Side-chain replacements in a minibinder against a plasmid stabilisation system protein

The surface covered by the binder ran from a short strand across two helices of the target, a plasmid stabilisation system protein from Bacteroidales. It offered exposed hydrophobic side chains, with basic and acidic residues nearby. All structures and binding effects described here were computed, and none was measured.

Target sequence: MLSIKWSNRAVKEKSDILRYWVKRNGTETYSEKIEAETDKAINLIVENRLIGEKVKNRDNVRRLTVMHDYAIYYTVIKNNLYILSFWDNRQDPERLEL

Starting binder sequence: RREIRSAARSFLSAAENPSGGSLDVDRYEQMANELAVFAADEDDPRVRRAFSRFYLRALGFIAAVEGRRRNFRRFRRSMIAALRRFLRALR

This is the structural model for those sequences.
Amino acid sequence: MLSIKWSNRAVKEKSDILRYWVKRNGTETYSEKIEAETDKAINLIVENRLIGEKVKNRDNVRRLTVMHDYAIYYTVIKNNLYILSFWDNRQDPERLEL
Amino acid sequence: RREIRSAARSFLSAAENPSGGSLDVDRYEQMANELAVFAADEDDPRVRRAFSRFYLRALGFIAAVEGRRRNFRRFRRSMIAALRRFLRALR
Repeated sequence: MLSIKWSNRAVKEKSDILRYWVKRNGTETYSEKIEAETDKAINLIVENRLIGEKVKNRDNVRRLTVMHDYAIYYTVIKNNLYILSFWDNRQDPERLEL
Repeated sequence: RREIRSAARSFLSAAENPSGGSLDVDRYEQMANELAVFAADEDDPRVRRAFSRFYLRALGFIAAVEGRRRNFRRFRRSMIAALRRFLRALR
């Protein structure tokens, strides 16, 4: 089974998204759904590391959509699944740093 | 694991013993985000789930304070309960 390693960037990106929705909605419900769907997406990657789409011009990096609006960018090296970014697809893709 | 426990206990102490700056949401947010970095590498799904619940309750508390909601004390109590569950999962 793969060990899951989140980069500090990915943690911050997800945390910012969770906070935005809690503040906007006045409740945790949607952010709970984001976390649940993220867990499901990670489990899918653990079971099939090739499930995500290849990222153009980035060897060994793939992306998997979460809830239409978000994407997990990841790479697998040996027995580790590295979560490189938790990305809001509405942002300028030029700002994505992997 | 020791750093996570220490940071979580510091957060709990601050939340249970508010002093003059007890409603400084920036401090609570900073401490919660530092914990999120430590917790992200936890392999135990029970620990990760307990942290997630605490983290969301902390965000709810921060939002209640920022929005000047009269029920912010209930949010704080809910956050503290979730933090205690997280500390138990770390044992």

The binder was a helical protein of 91 residues. From its second helix, Glu29 paired with target Arg19, while Ala40 and Asp41 lay against the strand at Trp6 and Lys5. Its third helix crossed the target helices, presenting Ser52, Tyr55, Leu56, Leu59, Ala63 and Glu66. Each trial was made on the best design so far, called the template.

1. Ala40 to Ser, Arg48 to Met and Glu66 to Tyr on the binder sent predicted binding far below the template's. Ala40 had rested on target Trp6, Arg48 had grazed Ile4, and Glu66 had formed a salt bridge with Lys23. The variant could not be placed reliably on the target, so its contacts were unknown. Losing the charge pair may have mattered, but no replacement could be singled out.

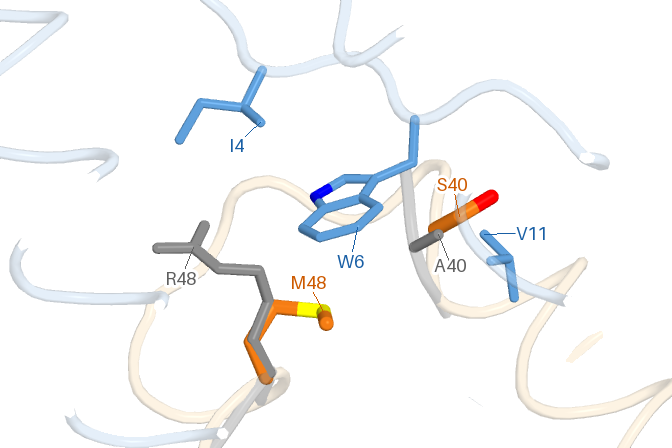
Ala40 to Ser and Arg48 to Met, overlaid on the earlier pose near target Ile4, Trp6 and Val11, with old side chains gray, new ones orange and target residues blue. Each close-up shows one of several predicted models, with close polar atoms joined by dashes; the description keeps to bonds found in a majority of the models.

2. The reading on Val37 to Leu, Ala40 to Leu and Asp43 to Thr was a probable loss in affinity. Leu37 pressed more closely on target Asn8 and Val11, Leu40 still met Trp6, and loop residue 43 lost its faint contact with the strand. Elsewhere, binder Leu56 left target Leu18, and binder Glu29 approached the like charge of Asp16. Added bulk on the second helix may have shifted the binder.

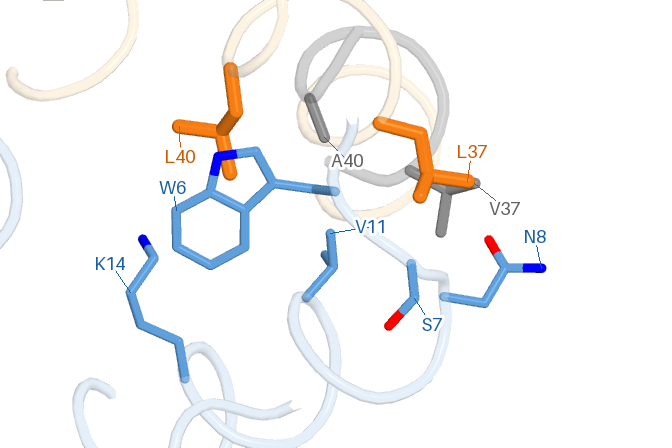
Ala40 to Leu and Val37 to Leu beside target Trp6, Asn8 and Val11.

3. With Ala36 to Trp, Asp41 to Glu and Asp43 to Asn, the template was predicted to remain much the better binder. Trp36 reached target Trp6, Val11 and Lys14, Glu41 paired with Lys5, and Asn43 made no lasting contact. However, the third helix lost its hydrogen bond from Ser52 to target Glu35, along with packing against Ser15 and Val22. The local gains apparently came at the expense of fit elsewhere.

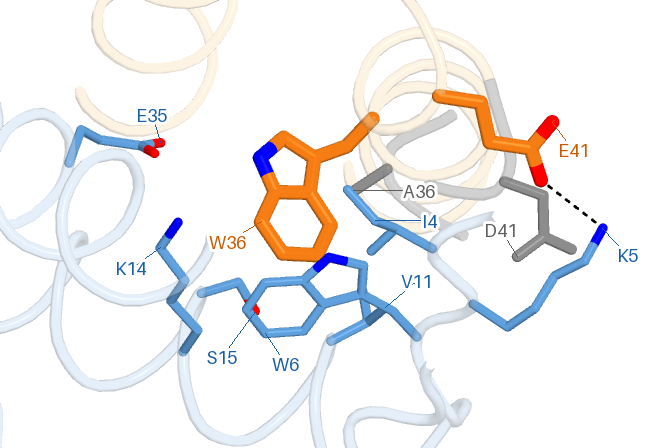
Ala36 to Trp and Asp41 to Glu near target Lys5, Trp6, Val11 and Lys14.

4. Phe61 to Trp on the binder lowered predicted binding relative to the template. Neither ring at this third-helix position consistently touched the target, so the contacts did not explain the loss.

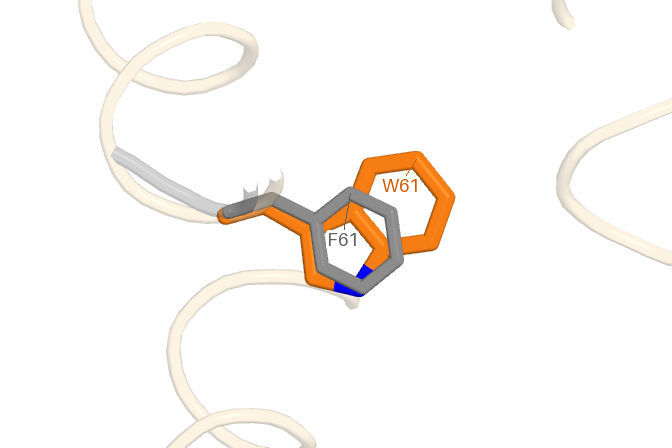
Phe61 to Trp, with no target residue near enough to be drawn.

5. For Gly60 to Arg, the prediction was a probable gain in affinity. Glycine had only skirted target Val22 and Glu28, whereas arginine lay against Glu28 and formed a salt bridge with it. The long, positive side chain evidently suited this acidic spot, and arginine also tends to support a helix better than glycine. This variant became the template.

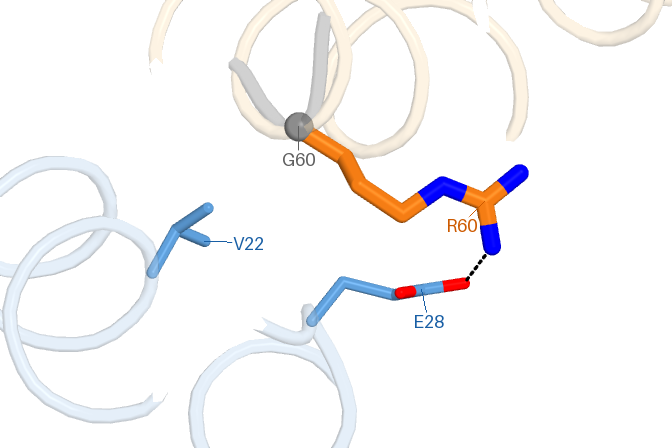
Gly60 to Arg beside target Val22 and Glu28.

6. With Leu56 to Phe in place, the template was expected to be the better binder by a wide margin. Leucine had nestled among target Leu18, Glu28, Ser31 and Glu32. Phenylalanine kept these neighbours and added Glu35, but binder Tyr55 lost touch with Leu18. The rigid ring was probably too large for the site.

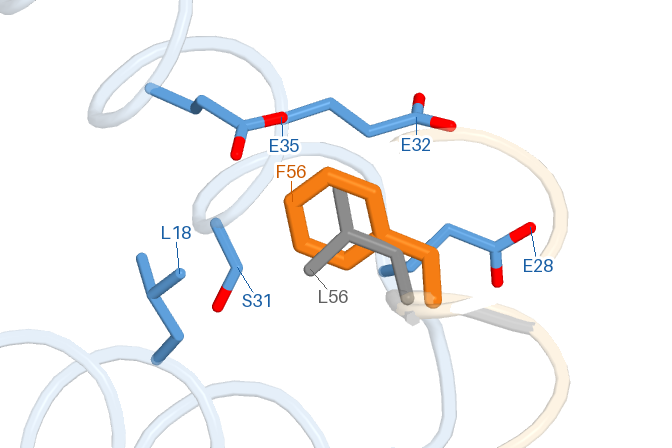
Leu56 to Phe among target Leu18, Glu28, Ser31, Glu32 and Glu35.

7. Asp41 to Asn on the binder left predicted binding level with the template's. Aspartate had lain against target Lys5; asparagine did too, while also meeting Trp6 and hydrogen bonding to its backbone. The new bond may merely have offset a lost attraction to the lysine. The template was retained.

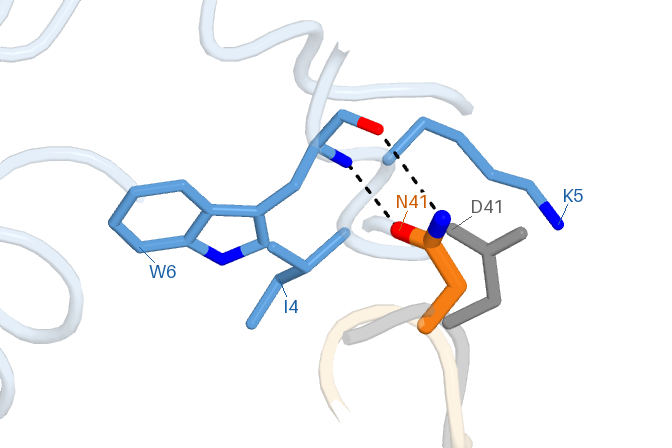
Asp41 to Asn beside target Ile4, Lys5 and Trp6.

8. The forecast for Asp41 to Asn, Tyr55 to Gln and Leu59 to Phe was a probable gain in affinity. Asn41 again bonded to the backbone of target Trp6. Gln55 kept the hydrogen bond to Ser15 but gave up tyrosine's packing against Ser15 and Leu18, while Phe59 added Ser15 to leucine's contacts with Leu18, Arg19 and Val22. Binder Arg60 now also reached target Val22 and the Gly26 backbone, and binder Glu66 gained a salt bridge with Arg19. Since Asn41 alone had made little difference, moving the ring one helical turn along was a plausible cause, though positions 55 and 59 were not tested separately. All three replacements entered the template.

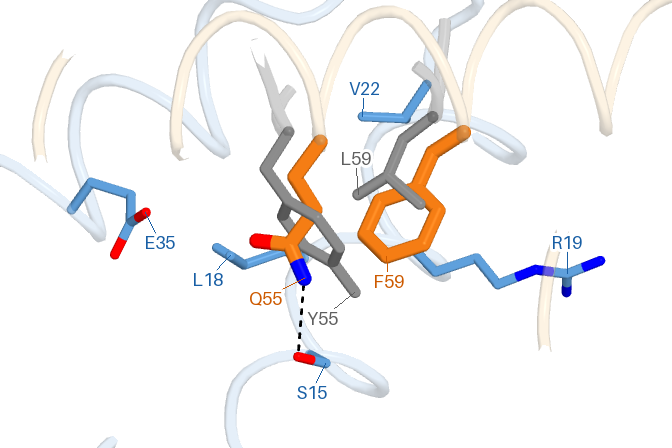
Leu59 to Phe and Tyr55 to Gln against target Ser15, Leu18, Arg19 and Val22.

9. Given Leu56 to Ser, Arg60 to Phe and Ala63 to Pro, the template was predicted to stay the better binder. Ser56 kept only target Glu28 of leucine's neighbours. Phe60 touched Val22 and Gly26 but could form neither of arginine's polar bonds, and Pro63 drew back from Lys23. Binder Arg57 picked up Glu28, but binder Glu29 lost Arg19. Reduced packing, lost charge pairs and a proline within the helix could each have contributed.

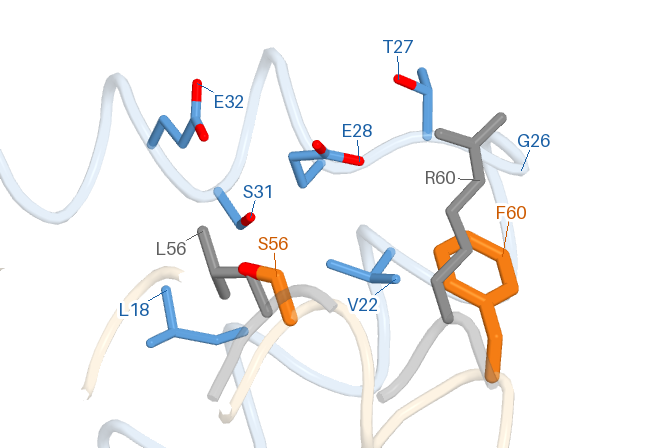
Arg60 to Phe and Leu56 to Ser near target Leu18, Val22, Gly26 and Glu28.

10. Glu29 to Pro, Ala40 to Phe and Asn41 to His on the binder brought predicted binding sharply down from the template's. Pro29 touched target Arg19 without a salt bridge, Phe40 spread from Trp6 to Val11 and Lys14, and His41 lost both Lys5 and the backbone bond to Trp6. Crowding at the strand or a proline-distorted second helix may have been responsible.

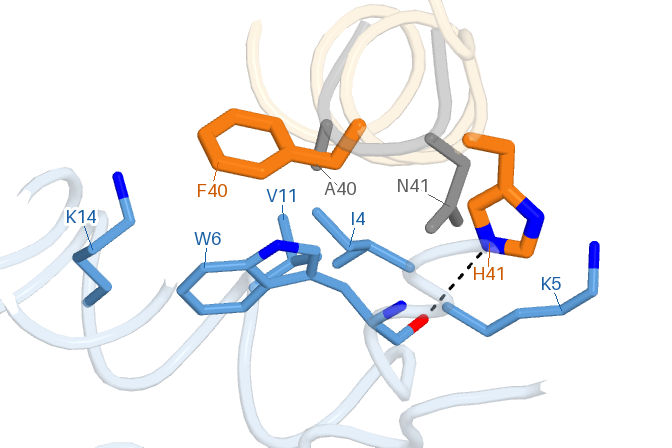
Ala40 to Phe and Asn41 to His near target Lys5, Trp6, Val11 and Lys14.

11. Phe59 to Asp, Arg60 to Tyr and Ala63 to Met pointed to a large loss in predicted affinity. No dependable binding arrangement emerged. The replacements put a charge where a ring had covered target Leu18 and Val22, removed the partner of Glu28, and enlarged the residue facing Lys23. Any of these might have disrupted the interface.

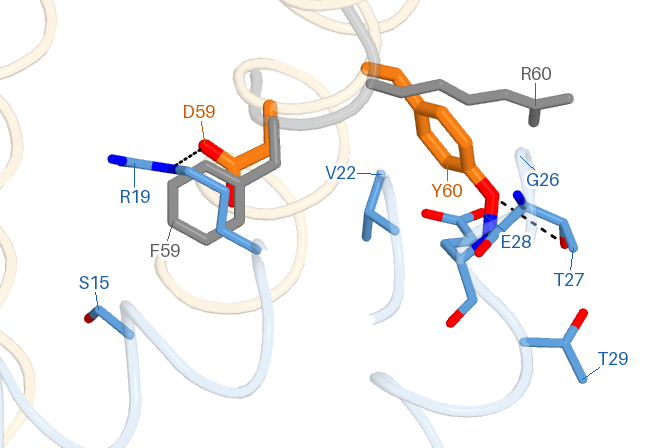
Arg60 to Tyr and Phe59 to Asp near target Arg19, Val22 and Glu28.

12. If Glu29 to Phe, Arg57 to Ala and Arg60 to Phe were adopted, the template was expected to be the better binder. Phe29 lay against target Arg19 without pairing with it, and Ala57 lost a marginal contact with Glu28. Phe60 covered Val22 and the stretch from Gly26 to Glu28, while binder Leu56 slipped from Leu18 and Ser31. Aromatic contact seemed a poor exchange for the salt bridges.

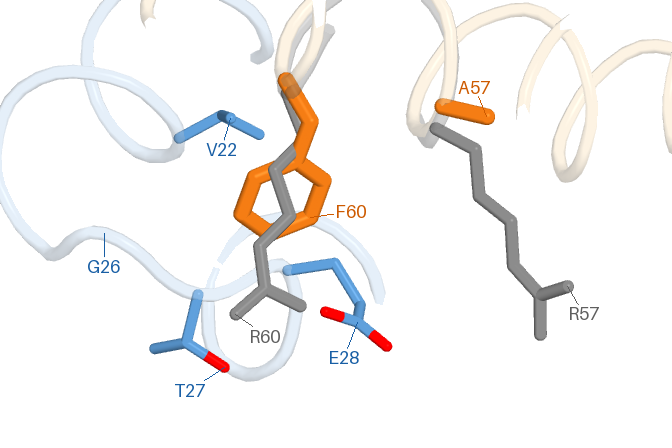
Arg60 to Phe and Arg57 to Ala beside target Val22, Gly26, Thr27 and Glu28.

13. Val37 to Thr, Phe59 to His and Arg60 to Asn on the binder reduced predicted binding against the template. Thr37 traded packing against target Asn8 and Val11 for a hydrogen bond to Asn8. His59 kept Arg19 and Val22 but lost Ser15 and Leu18. Asn60 hydrogen bonded to Glu28, whose salt bridge passed to binder Arg57. The new polar contacts apparently did not repay the lost hydrophobic cover.

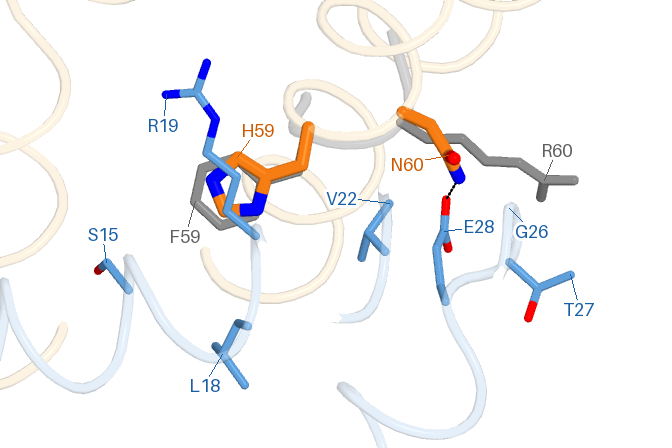
Phe59 to His and Arg60 to Asn near target Leu18, Arg19, Val22 and Glu28.

14. The reading on Glu29 to Ala, Ala40 to Ser and Arg57 to Asp was probably no real difference in affinity. Ala29 gave up the salt bridge to target Arg19 but also escaped the repulsion from Asp16. Ser40 still rested on Trp6, and Asp57 stayed clear of the target. Binder Arg60 lost its bond to Gly26, while binder Arg53 gained salt bridges with Glu28 and Glu32. These effects may have cancelled, and the template was kept.

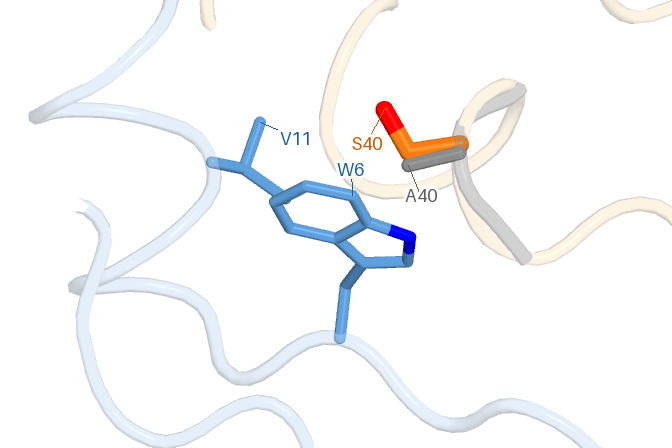
Ala40 to Ser beside target Trp6 and Val11.

15. With Ala81 to Ser, the variant was predicted to match the template as a binder. This fourth-helix position lay outside the interface with either side chain, and a new contact between binder Arg60 and target Thr27 brought no evident benefit. The replacement was not carried forward.

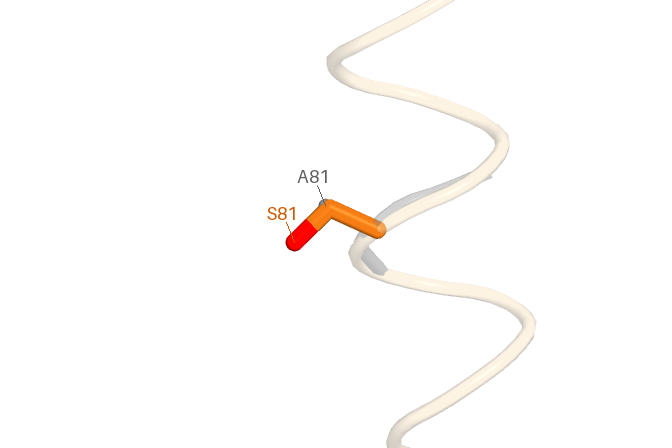
Ala81 to Ser, with no target residue close enough to be drawn.

16. Glu29 to Val, Phe59 to Tyr and Glu66 to Asp on the binder held predicted binding about level with the template's. Val29 touched target Arg19, with neither the salt bridge nor the repulsion from Asp16. Tyr59 preserved phenylalanine's contacts, and the shorter Asp66 kept Lys23 but lost Arg19. Retaining the ring and the Lys23 pair may have sufficed. The template stood.

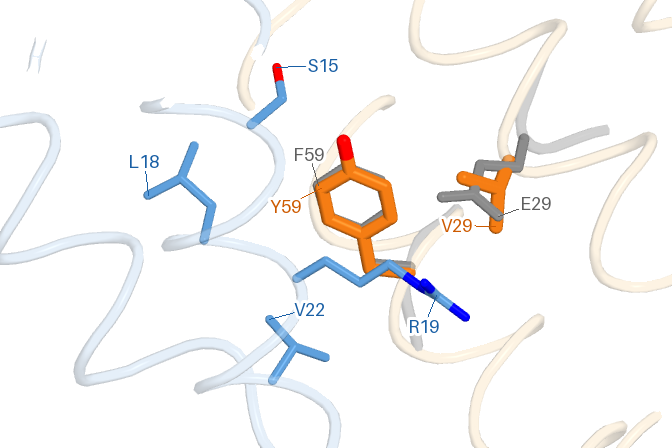
Phe59 to Tyr and Glu29 to Val against target Ser15, Leu18, Arg19 and Val22.

The best design overall came from trial 8 and carried Asp41 to Asn, Tyr55 to Gln, Leu59 to Phe and Gly60 to Arg. It was predicted to bind far better than the starting design, with a confidently modelled interface.

Final binder sequence: RREIRSAARSFLSAAENPSGGSLDVDRYEQMANELAVFAANEDDPRVRRAFSRFQLRAFRFIAAVEGRRRNFRRFRRSMIAALRRFLRALR

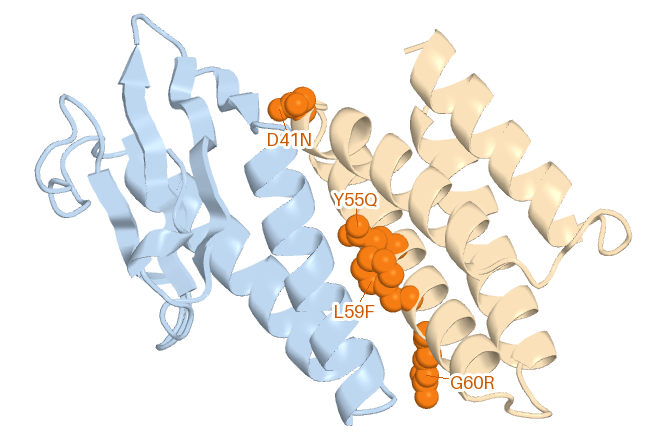
The final complex, with the target pale blue, the binder pale orange and the side chains that differ from the start as orange spheres.

The predictions favored an interface carried mainly by the binder's third helix. It needed leucine at 56 beside target Leu18 and arginine at 60 to pair with Glu28, and did well with phenylalanine or tyrosine at 59 over Leu18, Arg19 and Val22. Around these, the best design had Ser52 and Gln55 hydrogen bonding to target Glu35 and Ser15, a small Ala63, and an acid at 66 facing Lys23. On the second helix, Val37 and a small residue at 40 fitted against target Val11 and Trp6, aspartate or asparagine served at 41, and Glu29 appeared replaceable.

The predictions argued against phenylalanine at 56 and tryptophan at 61, each unfavorable alone. Bulk at 36 or 40, prolines within the helices, aspartate or histidine at 59, and loss of Arg60 were also disfavored, though only in combination with other replacements.